# Tuning a nanobody against a STAS domain protein

The target is a STAS domain-containing protein from Nocardiaceae, and the sequence used may be one domain of it. The binding site spans an exposed strand edge and a neighbouring helix.

Target sequence: MPMSIATMDNAVRDDEAEFRLDTIVRSDGNNILRAFGELDMSTRAEFVHGLDRLAAVSSVVTIDLSEVSFVYSGVANAIVDATYTHPGKIVIHAPARSVRMVLDVLGAGDLFVDAPGS

Starting nanobody: QVQLVESGGGLVQPGGSLRLSCAASGFTFSKYAMNWVRQPPGKGLEWVSGINGKGTSRTYADSVEGRFTIIRDNDKKMVYLQMTSLKTEDTAVYYCARENSDDDDPIGEDYSVEGQGTQVTVSS

A model of the two together, with the target as the first chain:
């Protein structure tokens, strides 16, 4: 599957309106991966690919979930797996309590940060 | 051969907005990430933003985050840069540039400038 995209919206006029990844590249290597939409089985592969590639070139990646209200447990597990693949490189900004609880239950609770600039 | 034609530049005041356009031809547009790069007066090229072939992954330099948005339309073979909250330091010639490979990783490292660019001048 070249990329990238999943058809996922109930009300959508196009198939990618909800899911996307925005990356902010900083000169200090503390980069931000900001996800939009729902992180579910249809978007999991693209999200994990984007995270792994960014982590490989970053000093630290902040996974910014501030625009995400739902994270399927399979994606949350994949985030946790990425922290083992990239030790010391991943922190998580997740202001929604439901998202924090899923991640906390899976053992990522010590990775939460208050990202600047909401 | 690859052709990229930039347009939409102009003179604006600080805080203003512009939308730059890039018309692409000569390659399978949807297979390549696209970038915007700029050249401020008297300086080298500075990468600004990129977007993967599908349009689902977008990257931004920190200096433009929150102010610029990259958009592509694969049916029309167009890429755009929506610029808002413009500052005098955004003054530059802006180029669109194709990624040199068809990998979907537009972090600003592997692109070629092909077009003439479009001048953006932000001045009081």

Residues are numbered sequentially along each chain, not by an antibody scheme. All structures are models, and each substitution's effect on binding is calculated rather than measured.

At the start, binder Thr56, Arg58, Tyr60 and Asp62 form backbone hydrogen bonds along target Leu21, Thr23 and Val25. Each candidate is built on the best design so far, called the reference, and compared with it.

## The strand edge

Problem: What happens when binder arginine 58, in the CDR2 region, changes to glutamine?

Solution: Predicted affinity falls sharply. Arg58 pairs with the target's backbone, rests against target Arg20 and forms a salt bridge with Asp22. Shorter, neutral glutamine cannot make that bridge, but the candidate has no reliable pose to show what fails.

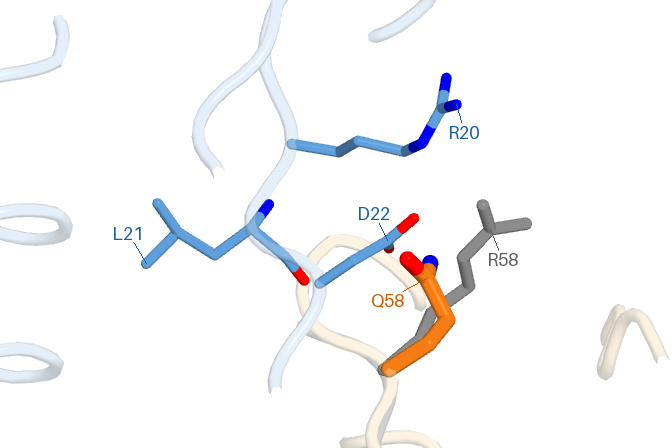
Arginine 58 (gray) to glutamine (orange), overlaid on the reference pose, with target Arg20, Leu21 and Asp22 in blue. The close-ups each come from a single predicted structure, whose polar contacts are dashed; only those that persist from model to model count as bonds in the text.

Problem: How does changing binder arginine 58 to phenylalanine fare?

Solution: The calculation strongly disfavors it. A ring could in principle stack on target Arg20, but it offers Asp22 no charge partner, and no convincing complex emerges.

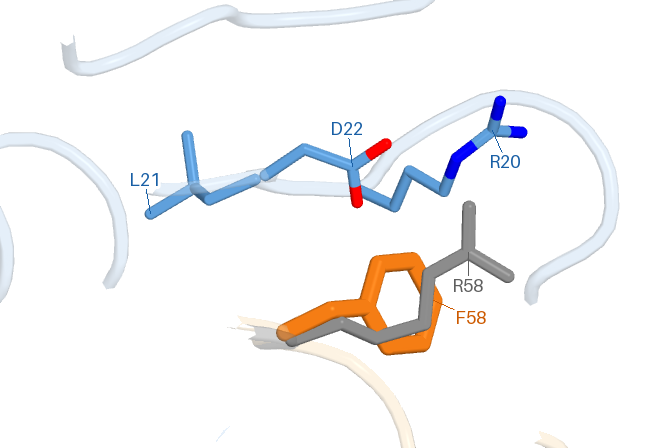
Arginine 58 to phenylalanine on the reference pose, beside target Arg20, Leu21 and Asp22.

Problem: What follows from changing the adjacent binder serine 57 to aspartate?

Solution: There is a large predicted loss. Ser57 only grazes target Leu21 and Glu46. A carboxylate may be unwelcome between a hydrophobic residue and another acid, although the candidate cannot be placed reliably.

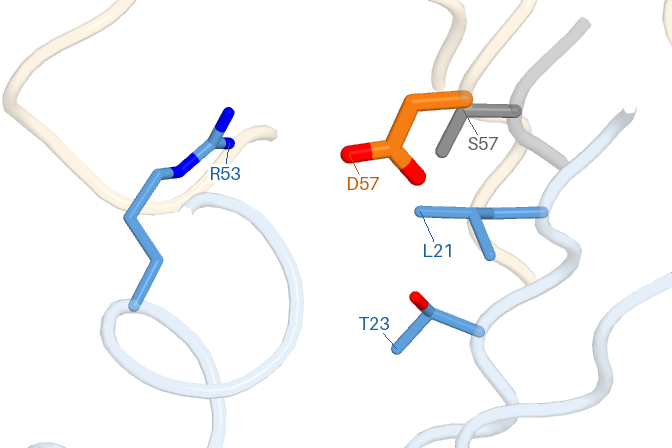
Serine 57 to aspartate, with target Leu21, Thr23 and Arg53.

Problem: What if binder glycine 55 changes to isoleucine and arginine 58 to tyrosine?

Solution: The pair is predicted to destabilize the complex severely. Gly55 has no lasting target contact, though glycine may allow a turn that branched isoleucine resists. With Arg58 also gone and the pose uncertain, neither substitution can be singled out.

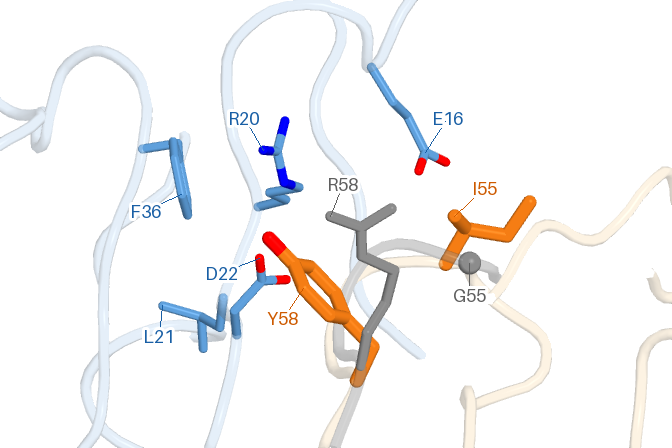
Glycine 55 to isoleucine and arginine 58 to tyrosine on the reference pose, with target Glu16, Arg20, Asp22 and Phe36.

## The loops near the helix

Problem: In the binder's CDR3 loop, what does aspartate 103 to tyrosine do?

Solution: Predicted affinity holds about level. The ring lies against target Arg53, which the aspartate only brushes, and binder Asp105 gains a hydrogen bond to target His49. These extra contacts bring no clear advantage, so the reference stays.

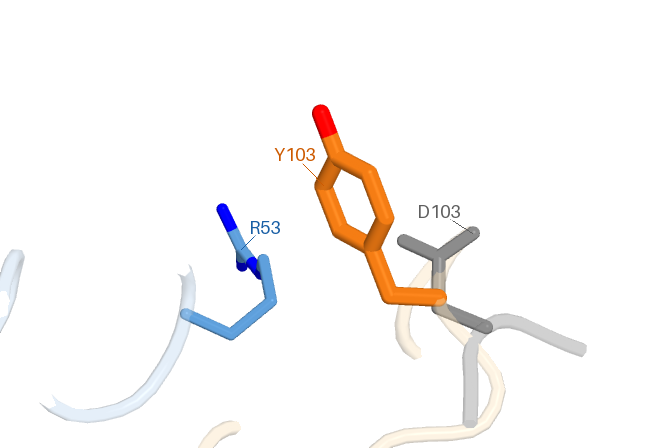
Aspartate 103 to tyrosine beside target Arg53, with the reference overlaid on the new pose.

Problem: Back in CDR2, how does binder lysine 54 to tyrosine compare?

Solution: The calculation is essentially indifferent. The pose shifts, but neither side chain keeps a steady hold on the target, which may explain the tie.

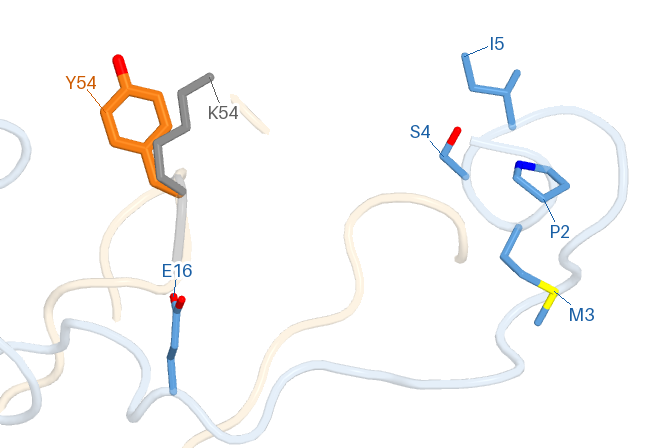
Lysine 54 to tyrosine, with target Pro2 through Ile5 and Glu16.

Problem: What comes of reversing a charge, with binder aspartate 104 to lysine?

Solution: Predicted binding is about unchanged. Asp104 skims target His49 and Arg53, whereas lysine puts a positive charge near that arginine. The binder moves and its Asp105 loses a salt bridge to Arg53, so the contacts look worse than the outcome.

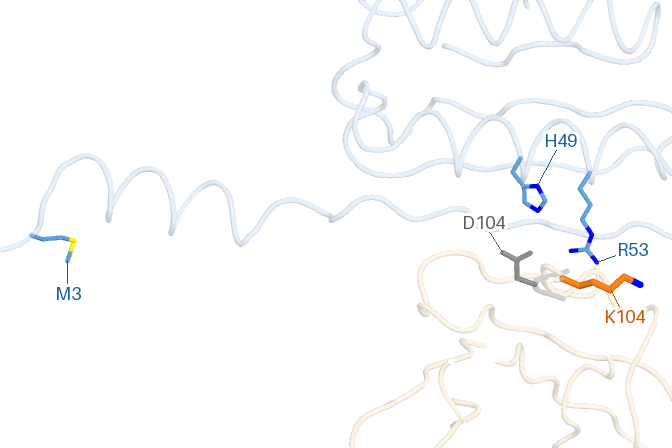
Aspartate 104 to lysine, with target Met3, His49 and Arg53.

Problem: What is the effect of changing binder threonine 56, in CDR2, to aspartate?

Solution: Predicted affinity rises, and this candidate becomes the reference. Both residues bond to the backbone of target Leu21, but a hydrogen bond to target Glu46 gives way to two neighbouring negative charges. The pose also shifts, and the local contacts do not explain the gain.

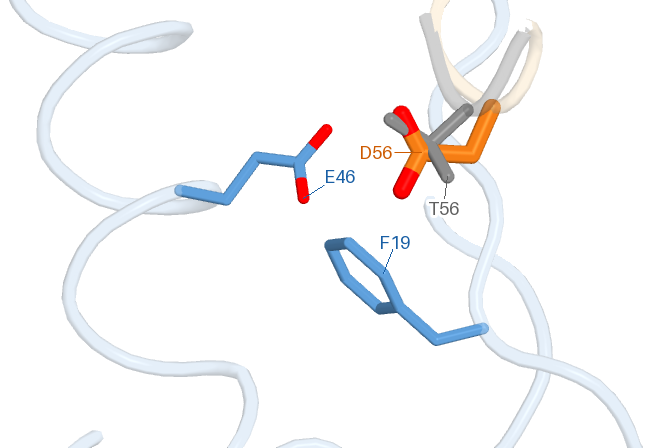
Threonine 56 to aspartate near target Phe19 and Glu46, with the earlier binder overlaid on the new pose.

## The paired strand and its surroundings

Problem: With Asp56 carried forward, how does binder arginine 58 to glutamate fare?

Solution: It brings a large predicted loss. Glutamate might complement target Arg20, but it could also repel Asp22, and no dependable pose results. In this reference Arg58 lacks its salt bridge to Asp22, so its value probably extends to its packing against Arg20.

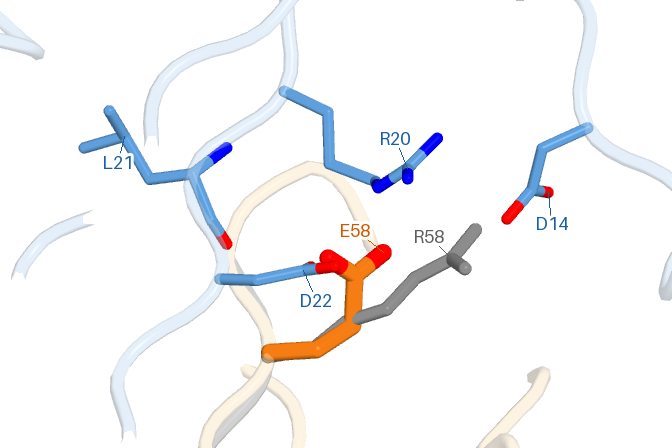
Arginine 58 to glutamate on the reference pose, with target Asp14, Arg20, Leu21 and Asp22.

Problem: What does binder aspartate 104 to threonine do?

Solution: The predicted effect is neutral, and Asp104 stays. A hydrogen bond to target His49 is exchanged for a faint contact with Arg53. Together with the lysine result, this suggests a tolerant position.

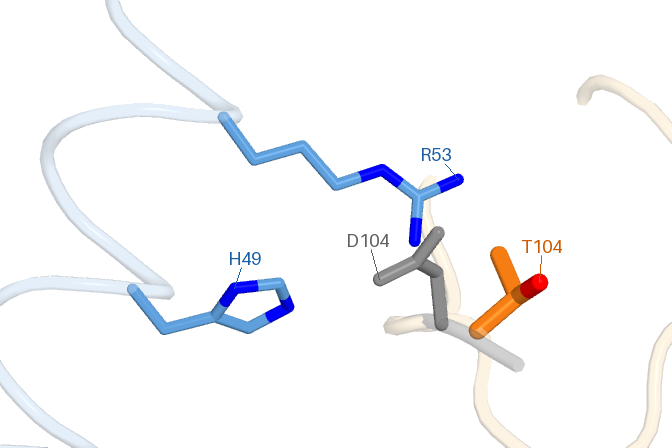
Aspartate 104 to threonine, with target His49 and Arg53.

Problem: What if binder aspartate 56 returns to threonine while serine 112, late in CDR3, changes to threonine?

Solution: Computed affinity stays about the same, and the reference is kept. Thr56 recovers its hydrogen bond to target Glu46, while neither residue at 112 has a stable target contact. Either aspartate's earlier advantage is fragile or Thr112 compensates indirectly.

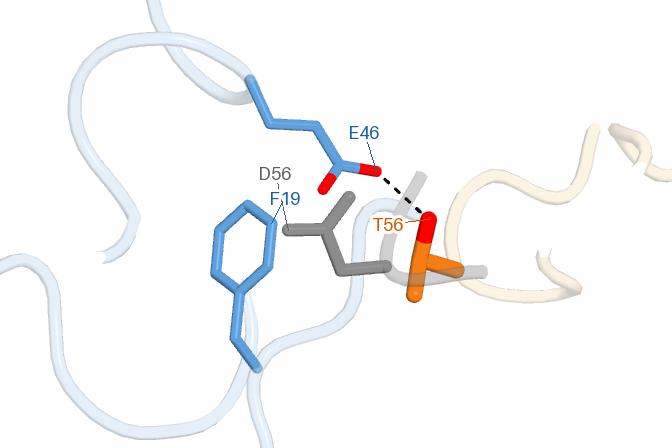
Aspartate 56 to threonine, with target Phe19 and Glu46.

Problem: How do binder arginine 58 to glycine and aspartate 105 to asparagine fare together?

Solution: They are heavily disfavored by the calculation, which finds no trustworthy pose. Glycine removes the side chain lying on target Arg20, while Asp105 here has only glancing contacts with target Gly50 and Arg53 to lose. Earlier candidates cast suspicion on position 58, but the effects are not separated.

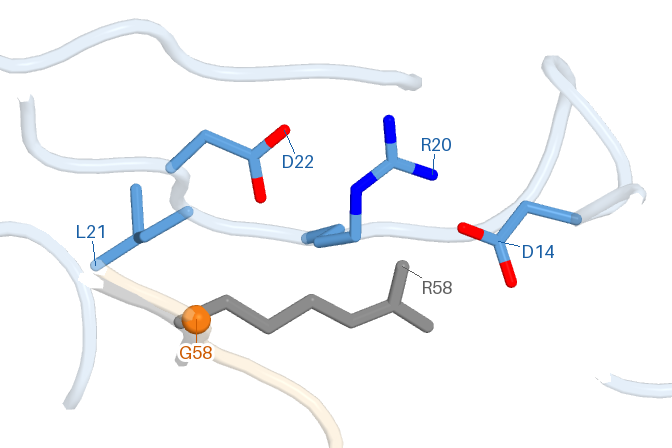
Arginine 58 to glycine on the reference pose, with target Asp14, Arg20, Leu21 and Asp22.

Problem: What about binder arginine 58 to methionine with threonine 59 to proline?

Solution: Predicted affinity falls steeply, and the binder's placement becomes uncertain. Methionine is long but uncharged. Proline replaces a residue resting on target Thr23 and may distort the paired strand, so either substitution could be responsible.

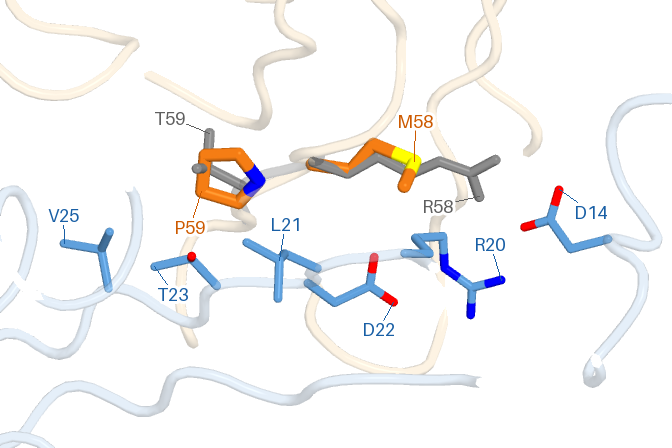
Arginine 58 to methionine and threonine 59 to proline on the reference pose, with target Arg20 through Thr23 and Val25.

## Between strand and helix

Problem: What happens when binder aspartate 56 changes to tyrosine and serine 112 to threonine?

Solution: The pair is predicted to stabilize the complex, and both enter the reference. Tyr56 keeps the backbone bond to target Leu21 and lays its ring against Phe19 and Glu46, although binder Lys54 loses a salt bridge to Glu46. Thr112 still makes no steady contact. The candidate with Thr56 and Thr112 only tied the same reference, which points to tyrosine, probably through its broader packing surface.

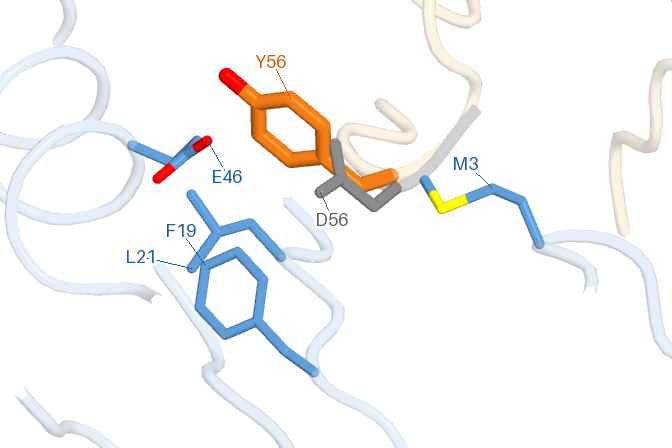
Aspartate 56 to tyrosine, with target Met3, Phe19, Leu21 and Glu46.

Problem: How do binder glycine 55 to leucine and, in CDR3, isoleucine 107 to methionine compare?

Solution: The result is a large predicted loss. Leu55 settles against target Glu46, and binder Ser57 gains a hydrogen bond to it, but binder Tyr56 loses both its packing and its backbone bond. Position 107 trades target Val57 for Thr23. Leucine may displace the tyrosine, though methionine could share the blame.

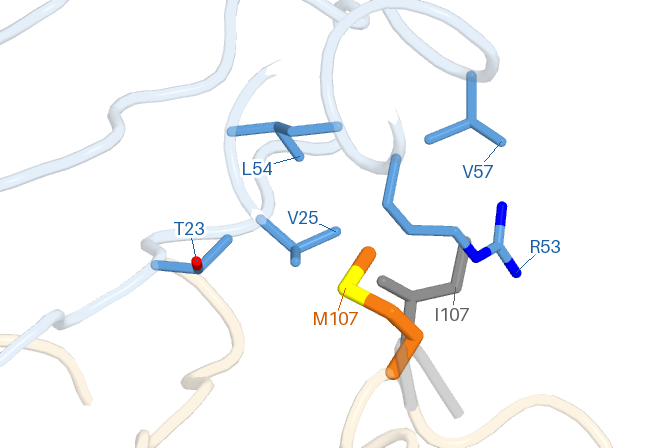
Isoleucine 107 to methionine, with target Thr23, Val25, Arg53, Leu54 and Val57.

Problem: What follows from changing binder aspartate 105, in CDR3, to phenylalanine?

Solution: It gives a predicted gain and is carried forward. Asp105 makes a backbone hydrogen bond with target Arg53, whereas Phe105 nestles against Thr23 on the strand and Gly50, Arg53 and Leu54 on the helix. Gly50 has no side chain, which plausibly leaves room to bury a ring. Binder Asp103 also gains contacts with target His49 and Arg53, and binder Ile107 with target Val25.

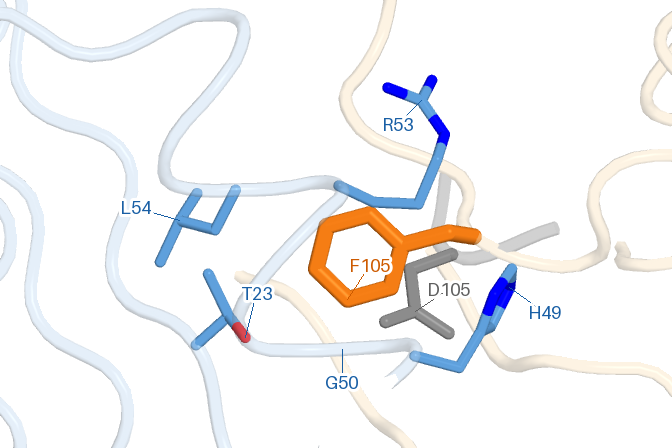
Aspartate 105 to phenylalanine, with target Thr23, His49, Gly50, Arg53 and Leu54.

Problem: What does binder serine 57 to threonine do?

Solution: The calculation strongly disfavors it, so serine stays. Threonine's extra methyl group brings closer packing on target Leu21, which serine scarcely reaches. That contact alone does not explain the loss, but the aspartate result also fits a position with little spare room.

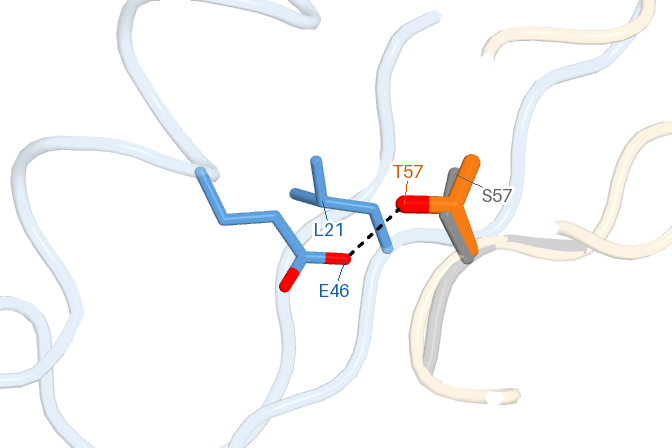
Serine 57 to threonine near target Leu21 and Glu46, with the reference overlaid on the new pose.

## The whole interface

The top-ranked design carries threonine 56 to tyrosine, aspartate 105 to phenylalanine and serine 112 to threonine. It shows a large predicted gain over the start, and its interface is modelled with confidence.

Final nanobody: QVQLVESGGGLVQPGGSLRLSCAASGFTFSKYAMNWVRQPPGKGLEWVSGINGKGYSRTYADSVEGRFTIIRDNDKKMVYLQMTSLKTEDTAVYYCARENSDDDFPIGEDYTVEGQGTQVTVSS

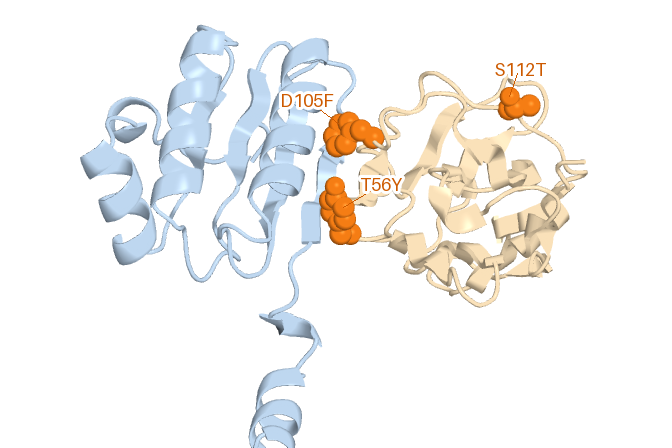
The final complex, with the target pale blue, the binder pale orange and the side chains that differ from the start as orange spheres.

The predictions favor a binder that pairs with the target's strand edge through the backbones of positions 56, 58, 60 and 62. Around this pairing, binder Trp47, Thr59 and Tyr60 cover target Val25, Thr23 and Ile24, while binder Asp62 and Glu65 form salt bridges with target Arg26 and Arg34. Arginine is preferred at 58, beside target Arg20 and Asp22, and every candidate lacking it shows a large predicted loss.

Aromatic side chains are favored at two binder positions: tyrosine at 56, against target Phe19 and Glu46, and phenylalanine at 105, between strand and helix. Binder Ile107 extends the hydrophobic contact to target Val25 and Val57. The substitutions tried at 54, 103 and 104 make little computed difference.

The calculations argue against replacing Arg58 or enlarging Ser57. Bulky residues at 55, proline at 59 and methionine at 107 also call for caution, although each appears only alongside another substitution.